The target was a bacterial protein containing a DUF5679 domain. The starting antibody Fv was modelled against a site combining a helical face, the N-terminal loop and a short strand. Every structure and outcome here was a computed prediction, and none was checked by experiment.

Target: MPIQPDNPFTPQAAKRWIKIPQWAQEKILANVFCGKCLGSVPIILEKAEMRDRDLILMGTCNNCGKKICRVVEPE

Starting Fv: VH: EVQLVESGGGLVKPGGSLKLSCAASGFEFYIYQMSWVRQTPEKRLEWVAMISQKGDTTYYPDSVKGRFTISRDNAKNTLYLQMSSLRSEDTAMYYCARGFAYVGFFYWGQGTLVTVSA VL: DIQMTQSPASQSASLGESVTITCLASQTVDFALAWYQQKPGKSPQLLIYAAQYLADGVPSRFSGSGSGTKFSFKISSLQAEDFVSYYCQQYGSPSMTFGGGTKLEIK

Predicted complex (target, then binder):
């Protein structure tokens, strides 16, 4: 059972995400590059996971429907 | 500036229905899940509904399940709560709230009062 | 449902003192625990999320700790504006629940 409806985060990704200030979280979700739209778009987040030390946000471009992602590197 | 503004509250008799609205502005509404939270006259807080970003998944506590329906219109940046079979214990201030993945409810509206009495 | 037991229900204290409020969950909520402040006539405001992280704009005299089933919230060096109500809330299950609240009164 999911902890919250539509929770996209693995436990490890969640631990990383909660350390990011809320204002930065908002900017990250609103600004993901879409290769089809050739620009930054908001992401409808579907999954978030860790690859090594990077947080990978994956989802859908609301404008064109293409699967897009954003890498959030450690500070 | 993020704003959430509720409306549609009022006085209603038991068994009646009421539809609340919440107008959202200052953020990309469709990328966030949304909730309704109520506060009783005794000051107890109770979460009463949550809806996914696309509106295809909803959750309710047992106290309102089957009587309340949360919905959203992403084109209008508006969240709704359809309440039916209202009871006196549903009397409360109803708040629209935005929460997302392990952050809690960071933004709340000012609330709309629902009074259920004979 | 996960029941949240918040204590104390009320607390008196003087300016400059510290206070601690506790929430116990009937089942583990891991770290999914928030603390809210509510001033009279206003909606709740998030202070702490994920048990220990300050929400944007919240002064550092507020802090939180705990995981699993036992959580603590502390206000250090109490200011006049802190004598209001506080609530915990678990969001570690689809059926989110709040503690019963703590009213902090100036002595």

Numbering runs sequentially along each chain. Binder residues carry VH or VL, and unprefixed residues are the target's. The baseline is the best design so far, initially this Fv.

The first variant paired VH F106→L and VH Y107→D in CDR-H3, where the phenylalanine lay against Q22 and the tyrosine hydrogen-bonded to E26. Their effect on binding: probable impairment. The variant could not be placed reliably. Both rings were gone, and an aspartate near E26 may have been repelled.

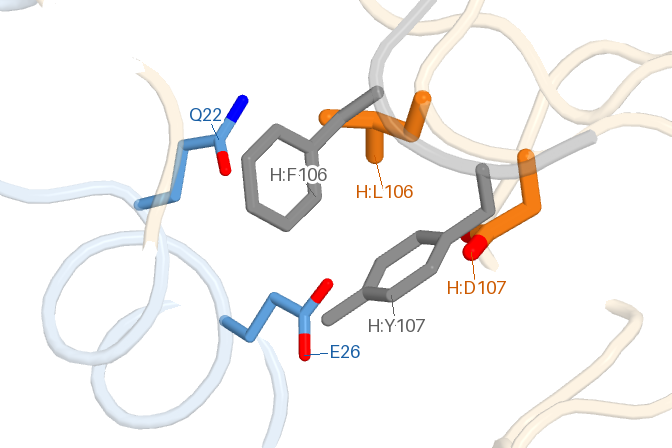
VH F106→L and VH Y107→D near Q22 and E26, with old side chains gray, new ones orange and target residues blue. Only one of the repeated predictions is pictured each time, with dashes for its possible hydrogen bonds; the text follows the consensus of the predictions, so the two can differ.

VH F100→L and VH A101→P changed CDR-H3 residues that touched L29 and L45, and F9, respectively. Introducing them gave a large predicted improvement in binding, and the variant became the baseline. The pose shifted. The leucine met Q22, Q25 and E26 and formed a backbone hydrogen bond with M1. The proline sat against F9 and W17, with its backbone hydrogen-bonded to W17. Proline may have stiffened the loop into a better fit, though neither swap was tried alone.

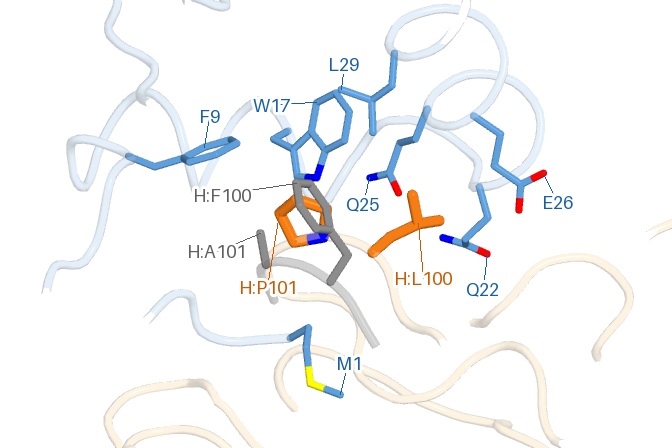
VH F100→L and VH A101→P with M1, F9, W17, Q22, Q25, E26 and L29.

VH S35→M replaced a serine that grazed M1, while VH L100→M replaced the leucine beside M1, Q22, Q25 and E26. This variant's engagement with the target likely faded sharply. No dependable pose emerged to explain why, although longer side chains could have crowded the target's N-terminus.

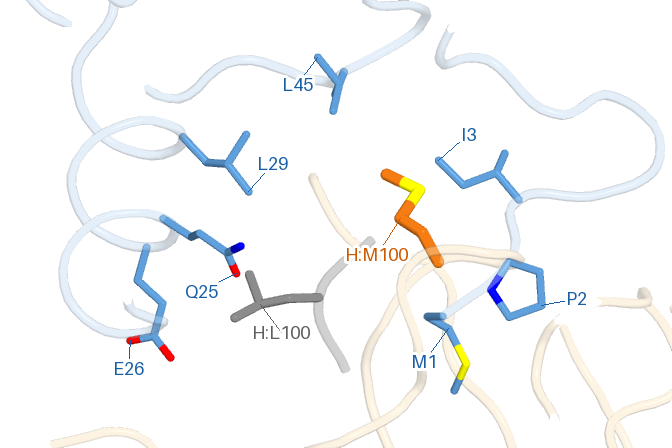
VH L100→M, laid onto the earlier pose, near M1, Q25, E26 and L29.

VH F105→Y altered a contact with M1. It came with VL Y49→Q, at a framework tyrosine that rested on I18 and Q22 and hydrogen-bonded to the I18 backbone and to Q22. With these engineered in, the target was predicted to find the Fv a much looser partner. Its placement was uncertain. Glutamine could still donate hydrogen bonds, but perhaps missed the ring's reach and broad surface.

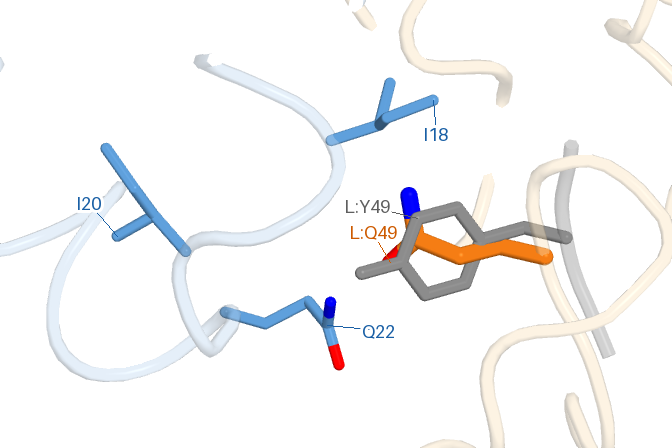
VL Y49→Q, laid onto the earlier pose, beside I18, I20 and Q22.

Next came VH Y30→S and VH Y102→L. The first tyrosine covered P42, I44 and N62; the second touched F9 and A14 and shared a backbone hydrogen bond with M1. The baseline was outperformed as a predicted binder, and both swaps were kept. The serine hydrogen-bonded to N62, while the leucine nestled among P2, F9, A14, W17 and I18. A branched aliphatic side chain plausibly suited this hydrophobic patch better than a flat ring with a polar tip.

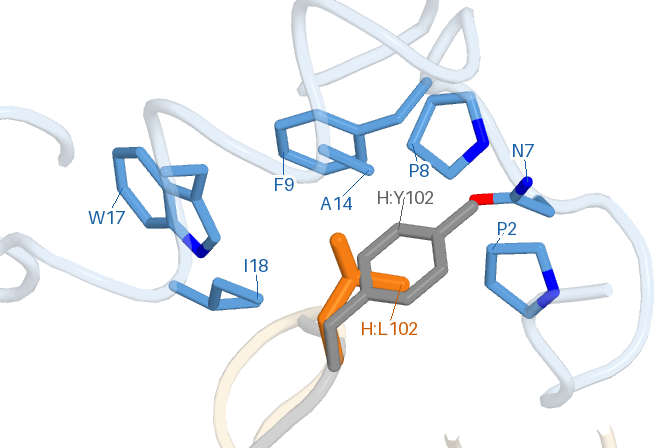
VH Y102→L among P2, F9, A14, W17 and I18.

VH Y59→F changed the CDR-H2 residue against P5, and VL Y49→I changed the tyrosine spanning I18 and Q22. Relative to the baseline, they greatly weakened the modelled association. The phenylalanine moved to I3 and Q4. The isoleucine kept only a Q22 contact, and VL A50 also lost I18. Having no hydrogen-bond donor at VL 49 may have loosened the hold on the helix.

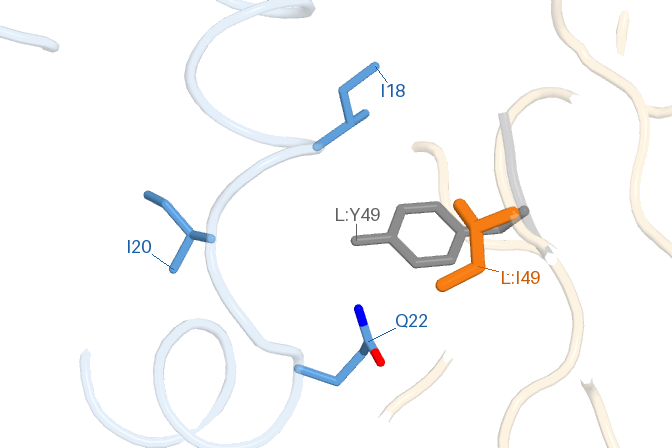
VL Y49→I beside I18, I20 and Q22.

VH E28→P, at a residue touching P42 and hydrogen-bonding to N62, accompanied VL G92→Y, VL P94→L and VL M96→Y in CDR-L3. There the glycine skimmed M1 and I3, the proline touched P5, and the methionine brushed I3. The set's effect on binding: probable improvement, so it was carried forward. VL Y92 lay along M1, P2 and I3 and made backbone hydrogen bonds with I3 and Q4. VH P28 and VL L94 retained P42 and P5, respectively, while VL Y96 hardly reached Q4. The strand-like pairing with the N-terminus was a plausible, though unisolated, source of the gain.

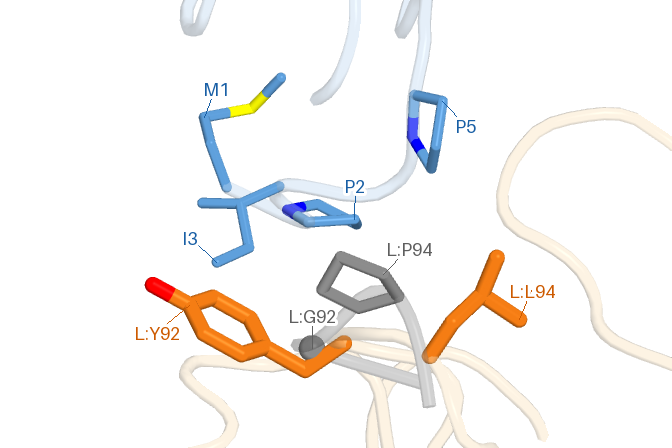
VL G92→Y and VL P94→L along M1, P2, I3 and P5.

VH R98→Y replaced the arginine salt-bridged to E26. With it came VL Y49→W at the I18 and Q22 contact, VL Y53→F against I18 and K19, and VL L54→Y at the fringe of Q22. Introducing them gave no clear shift in predicted binding, and the baseline stayed. VH Y98 and VL Y54 made no lasting contact, while VL F53 kept its predecessor's partners. VL W49 touched P21 and Q22 and preserved the bond to the I18 backbone, presumably through its indole NH. The salt bridge was either dispensable or compensated for.

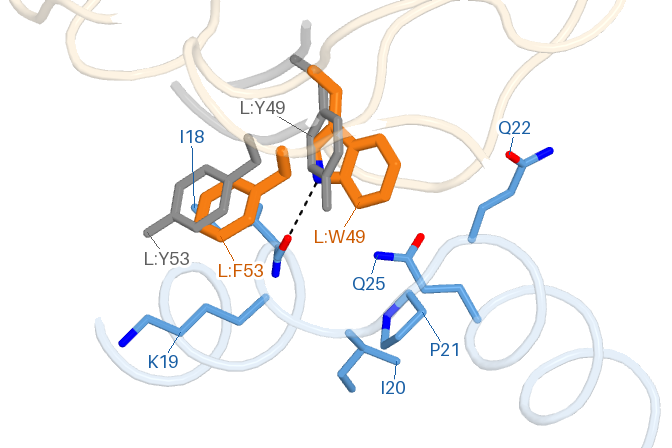
VL Y49→W and VL Y53→F near I18, K19, P21 and Q22.

VH F106→Y modified the ring against Q22, and VL Y96→L replaced a marginal Q4 contact. Engagement with the target likely remained steady, leaving the baseline in place. The new tyrosine still met Q22, and the leucine made no stable contact. There seemed to be room for a hydroxyl, and little to lose at VL 96.

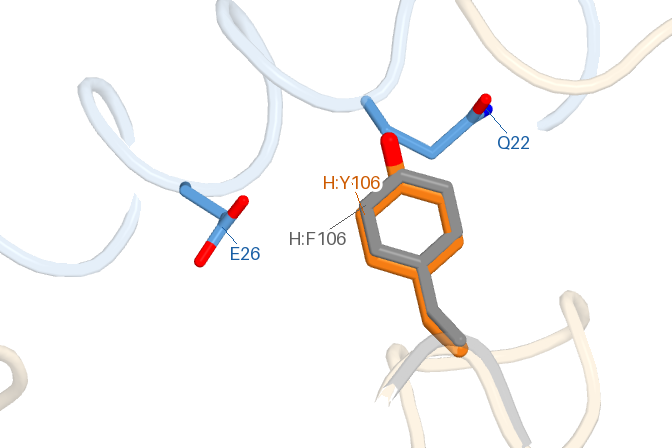
VH F106→Y near Q22 and E26.

VH P28→L and VL Y53→R changed residues resting on P42, and on I18 and K19, respectively. The target was expected to find this variant a far looser partner. Locally it looked richer: the leucine added A30, and the arginine added a bond to the I18 backbone. However, VL Y92 lost its backbone bond with I3, and positive charge beside K19 may have been costly.

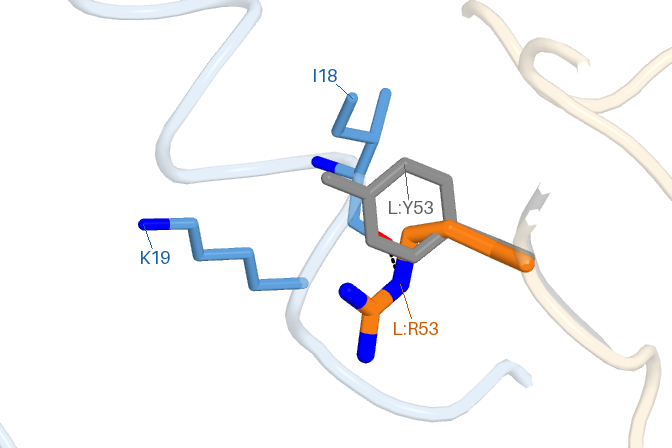
VL Y53→R beside I18 and K19.

VH I31→V shortened a CDR-H1 residue touching L29, P42, I43, I44 and N62, while VL A55→L enlarged one just within reach of Q22. The baseline remained much the better predicted binder. Valine no longer reached L29 or I44, suggesting an underfilled hydrophobic surface. The leucine met Q22 but may have displaced neighbouring VL D56, which lost P21 and its bond to the Q22 backbone.

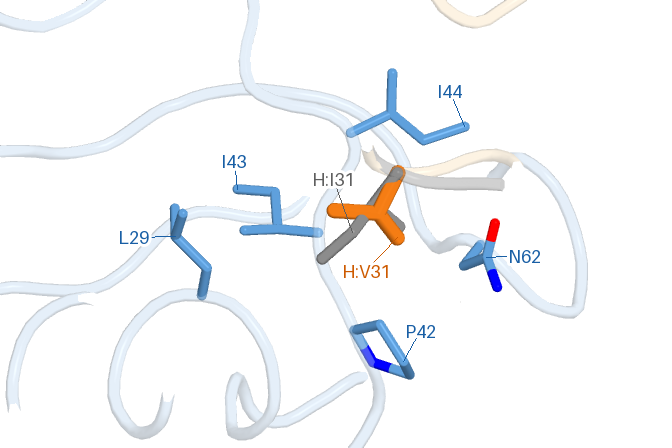
VH I31→V among L29, P42, I43, I44 and N62.

The next variant combined VH P28→G at the P42 contact, VH Y59→F at P5, VH L102→R at the patch of F9, A14, W17 and I18, and VL Y49→H at I18 and Q22. Relative to the baseline, it severely weakened the computed association. Glycine lost P42, while phenylalanine kept P5. Arginine touched only N7 and F9, probably because its charge suited the hydrophobic patch poorly. Histidine still bonded to Q22 but not to the I18 backbone.

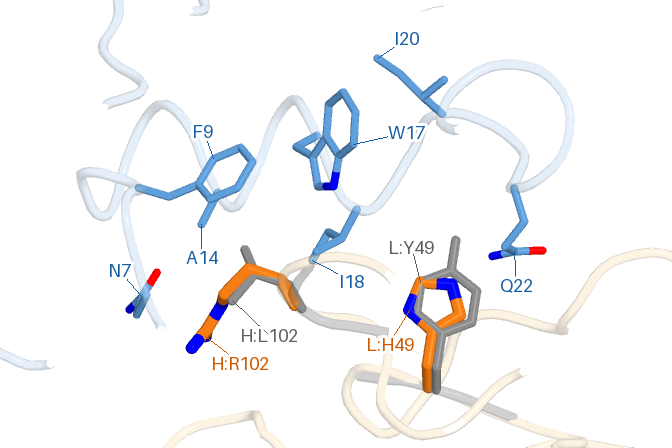
VH L102→R and VL Y49→H with N7, F9, A14, W17, I18 and Q22.

VH Y59→V and VH Y107→E replaced the partners of P5 and E26, while VL A55→S and VL Y91→A changed faint contacts with Q22 and P2. Their effect on binding: probable heavy impairment. Of the new residues, only the serine engaged, hydrogen-bonding to Q22. VH L100 lost Q22 and E26, and VH P101 lost its W17 bond. Removing the rings and putting an acid near E26 may have unseated CDR-H3.

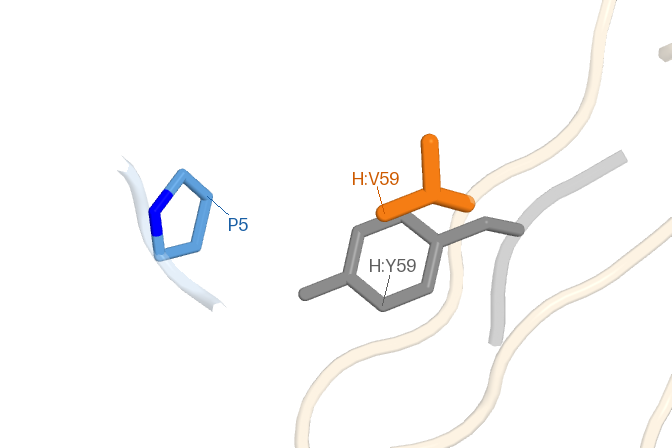
VH Y59→V beside P5.

VH P28→S and VL S93→T changed residues touching P42 and I3, respectively. Introducing them left predicted binding about the same, and they were not kept. Both contacts survived, and threonine added a hydrogen bond to Q4. These positions appeared to tolerate small substitutes, and an extra bond did not guarantee a gain.

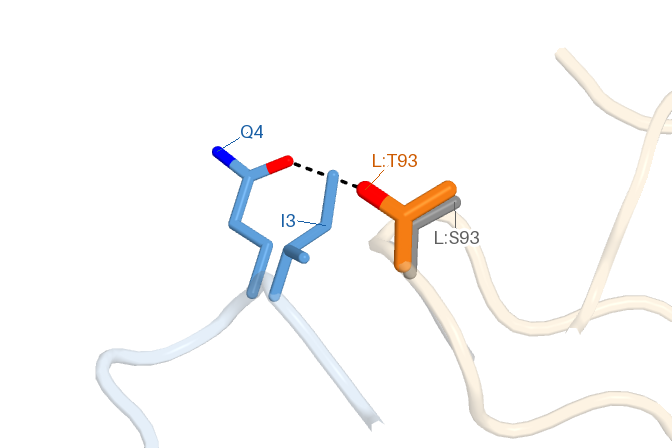
VL S93→T beside I3 and Q4.

VL D30→N replaced the CDR-L1 aspartate bonded to the M1 backbone, and VL Y49→F removed the hydroxyl near I18 and Q22. They came with VL Y91→L, at a slight P2 contact, and VL Y92→P, at the residue paired with I3 and Q4. Engagement likely faded drastically. The pose moved, leaving only glancing contacts from phenylalanine to I18 and proline to Q4. Proline's missing backbone NH could have broken the pairing, and phenylalanine could not replace the tyrosine's hydrogen bonds.

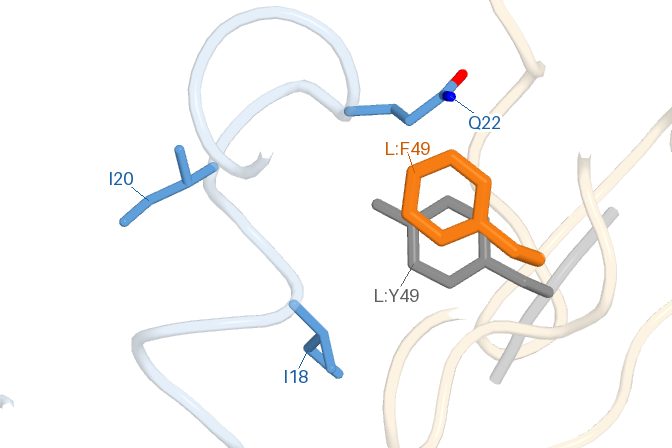
VL Y49→F beside I18, I20 and Q22.

VH L100→R and VH P101→I altered the CDR-H3 residues against Q22 and E26, and against F9, W17 and L29. Alongside were VL D30→K at the M1 backbone bond and VL F31→Y at M1 and P2. The target was predicted to find this a much looser partner. Arginine only brushed L29 and L45, isoleucine moved to Q4 and N7, lysine disengaged, and tyrosine turned to I18. The bulkier loop probably no longer fitted by W17, and lysine may have repelled the N-terminal amine.

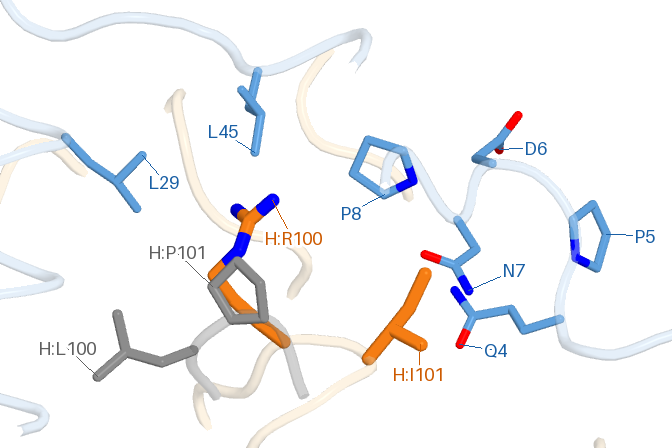
VH P101→I and VH L100→R, with the old binder laid onto the new pose, near Q4, N7, L29 and L45.

VH S30→I replaced the serine bonded to N62, and VH I31→M replaced the isoleucine bridging L29, P42 through I44, and N62. The baseline stayed far ahead in predicted binding. The new isoleucine touched I44 and N62 without a hydrogen bond. Methionine reached L29, A30 and P42 but left the strand, suggesting that shape mattered as well as hydrophobicity.

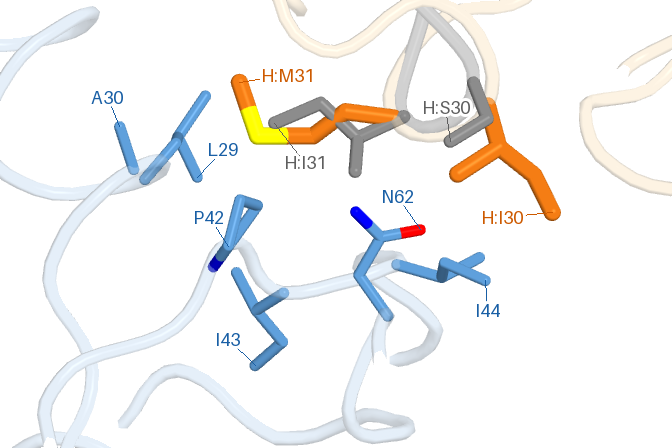
VH I31→M and VH S30→I among L29, A30, P42, I43, I44 and N62.

VL D30→L and VL Y49→D changed the hydrogen-bond partners of M1, and of I18 and Q22. Relative to the baseline, they markedly weakened the predicted association. Neither new residue held a contact, the pose shifted, and VH I31 lost L29 and I43. Leucine's side chain could not hydrogen-bond and aspartate's could not donate to a backbone carbonyl, so both anchors probably gave way.

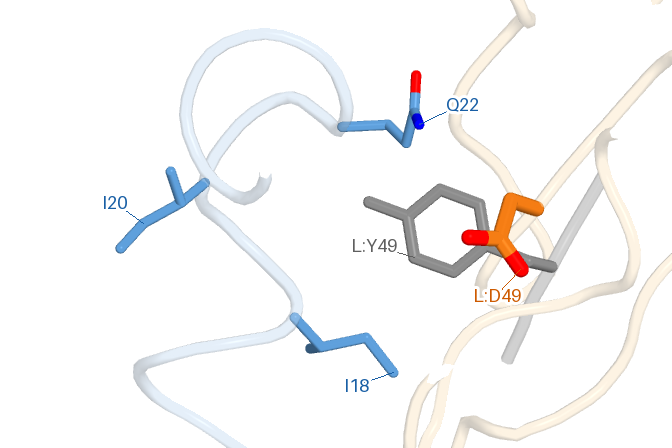
VL Y49→D beside I18, I20 and Q22.

The best design carried VH E28→P, VH Y30→S, VH F100→L, VH A101→P and VH Y102→L, with VL G92→Y, VL P94→L and VL M96→Y. It was predicted to bind far better than the start, with a confidently modelled interface.

Final Fv: VH: EVQLVESGGGLVKPGGSLKLSCAASGFPFSIYQMSWVRQTPEKRLEWVAMISQKGDTTYYPDSVKGRFTISRDNAKNTLYLQMSSLRSEDTAMYYCARGLPLVGFFYWGQGTLVTVSA VL: DIQMTQSPASQSASLGESVTITCLASQTVDFALAWYQQKPGKSPQLLIYAAQYLADGVPSRFSGSGSGTKFSFKISSLQAEDFVSYYCQQYYSLSYTFGGGTKLEIK

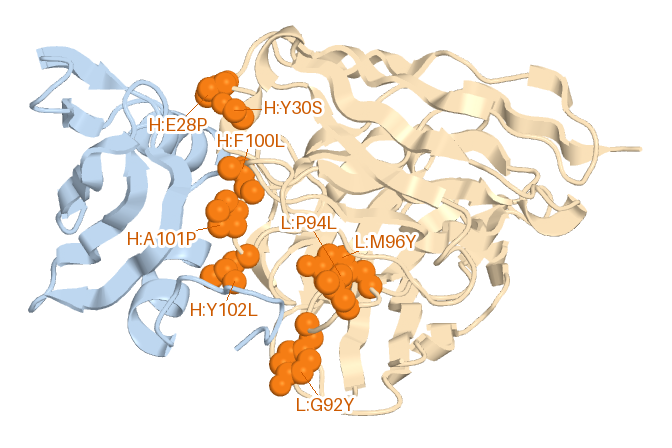
The final complex, with the target pale blue, the binder pale orange and side chains that differ from the start as orange spheres.

Swaps always came in groups, so each positional preference was an inference. The predictions favored a compact hydrophobic CDR-H3: leucine at VH 100, and proline and leucine at VH 101 and 102 against F9, W17 and their neighbours. Aromatics at VH 106 and 107 suited Q22 and E26. Near the strand, they favored isoleucine at VH 31 and a small hydrogen-bonding serine at VH 30. The helix was best met by a large aromatic donor at VL 49, tyrosine or tryptophan, able to reach the I18 backbone, with another ring at VL 53. The N-terminal loop was best held by VL Y92 with its backbone pairing, VL D30 at M1 and VH Y59 at P5.

The predictions disfavored variants with arginine at VH 100, VH 102 or VL 53, an acid at VH 107, proline at VL 92, a reshaped VH 31, or a VL 49 that lost its bond to I18.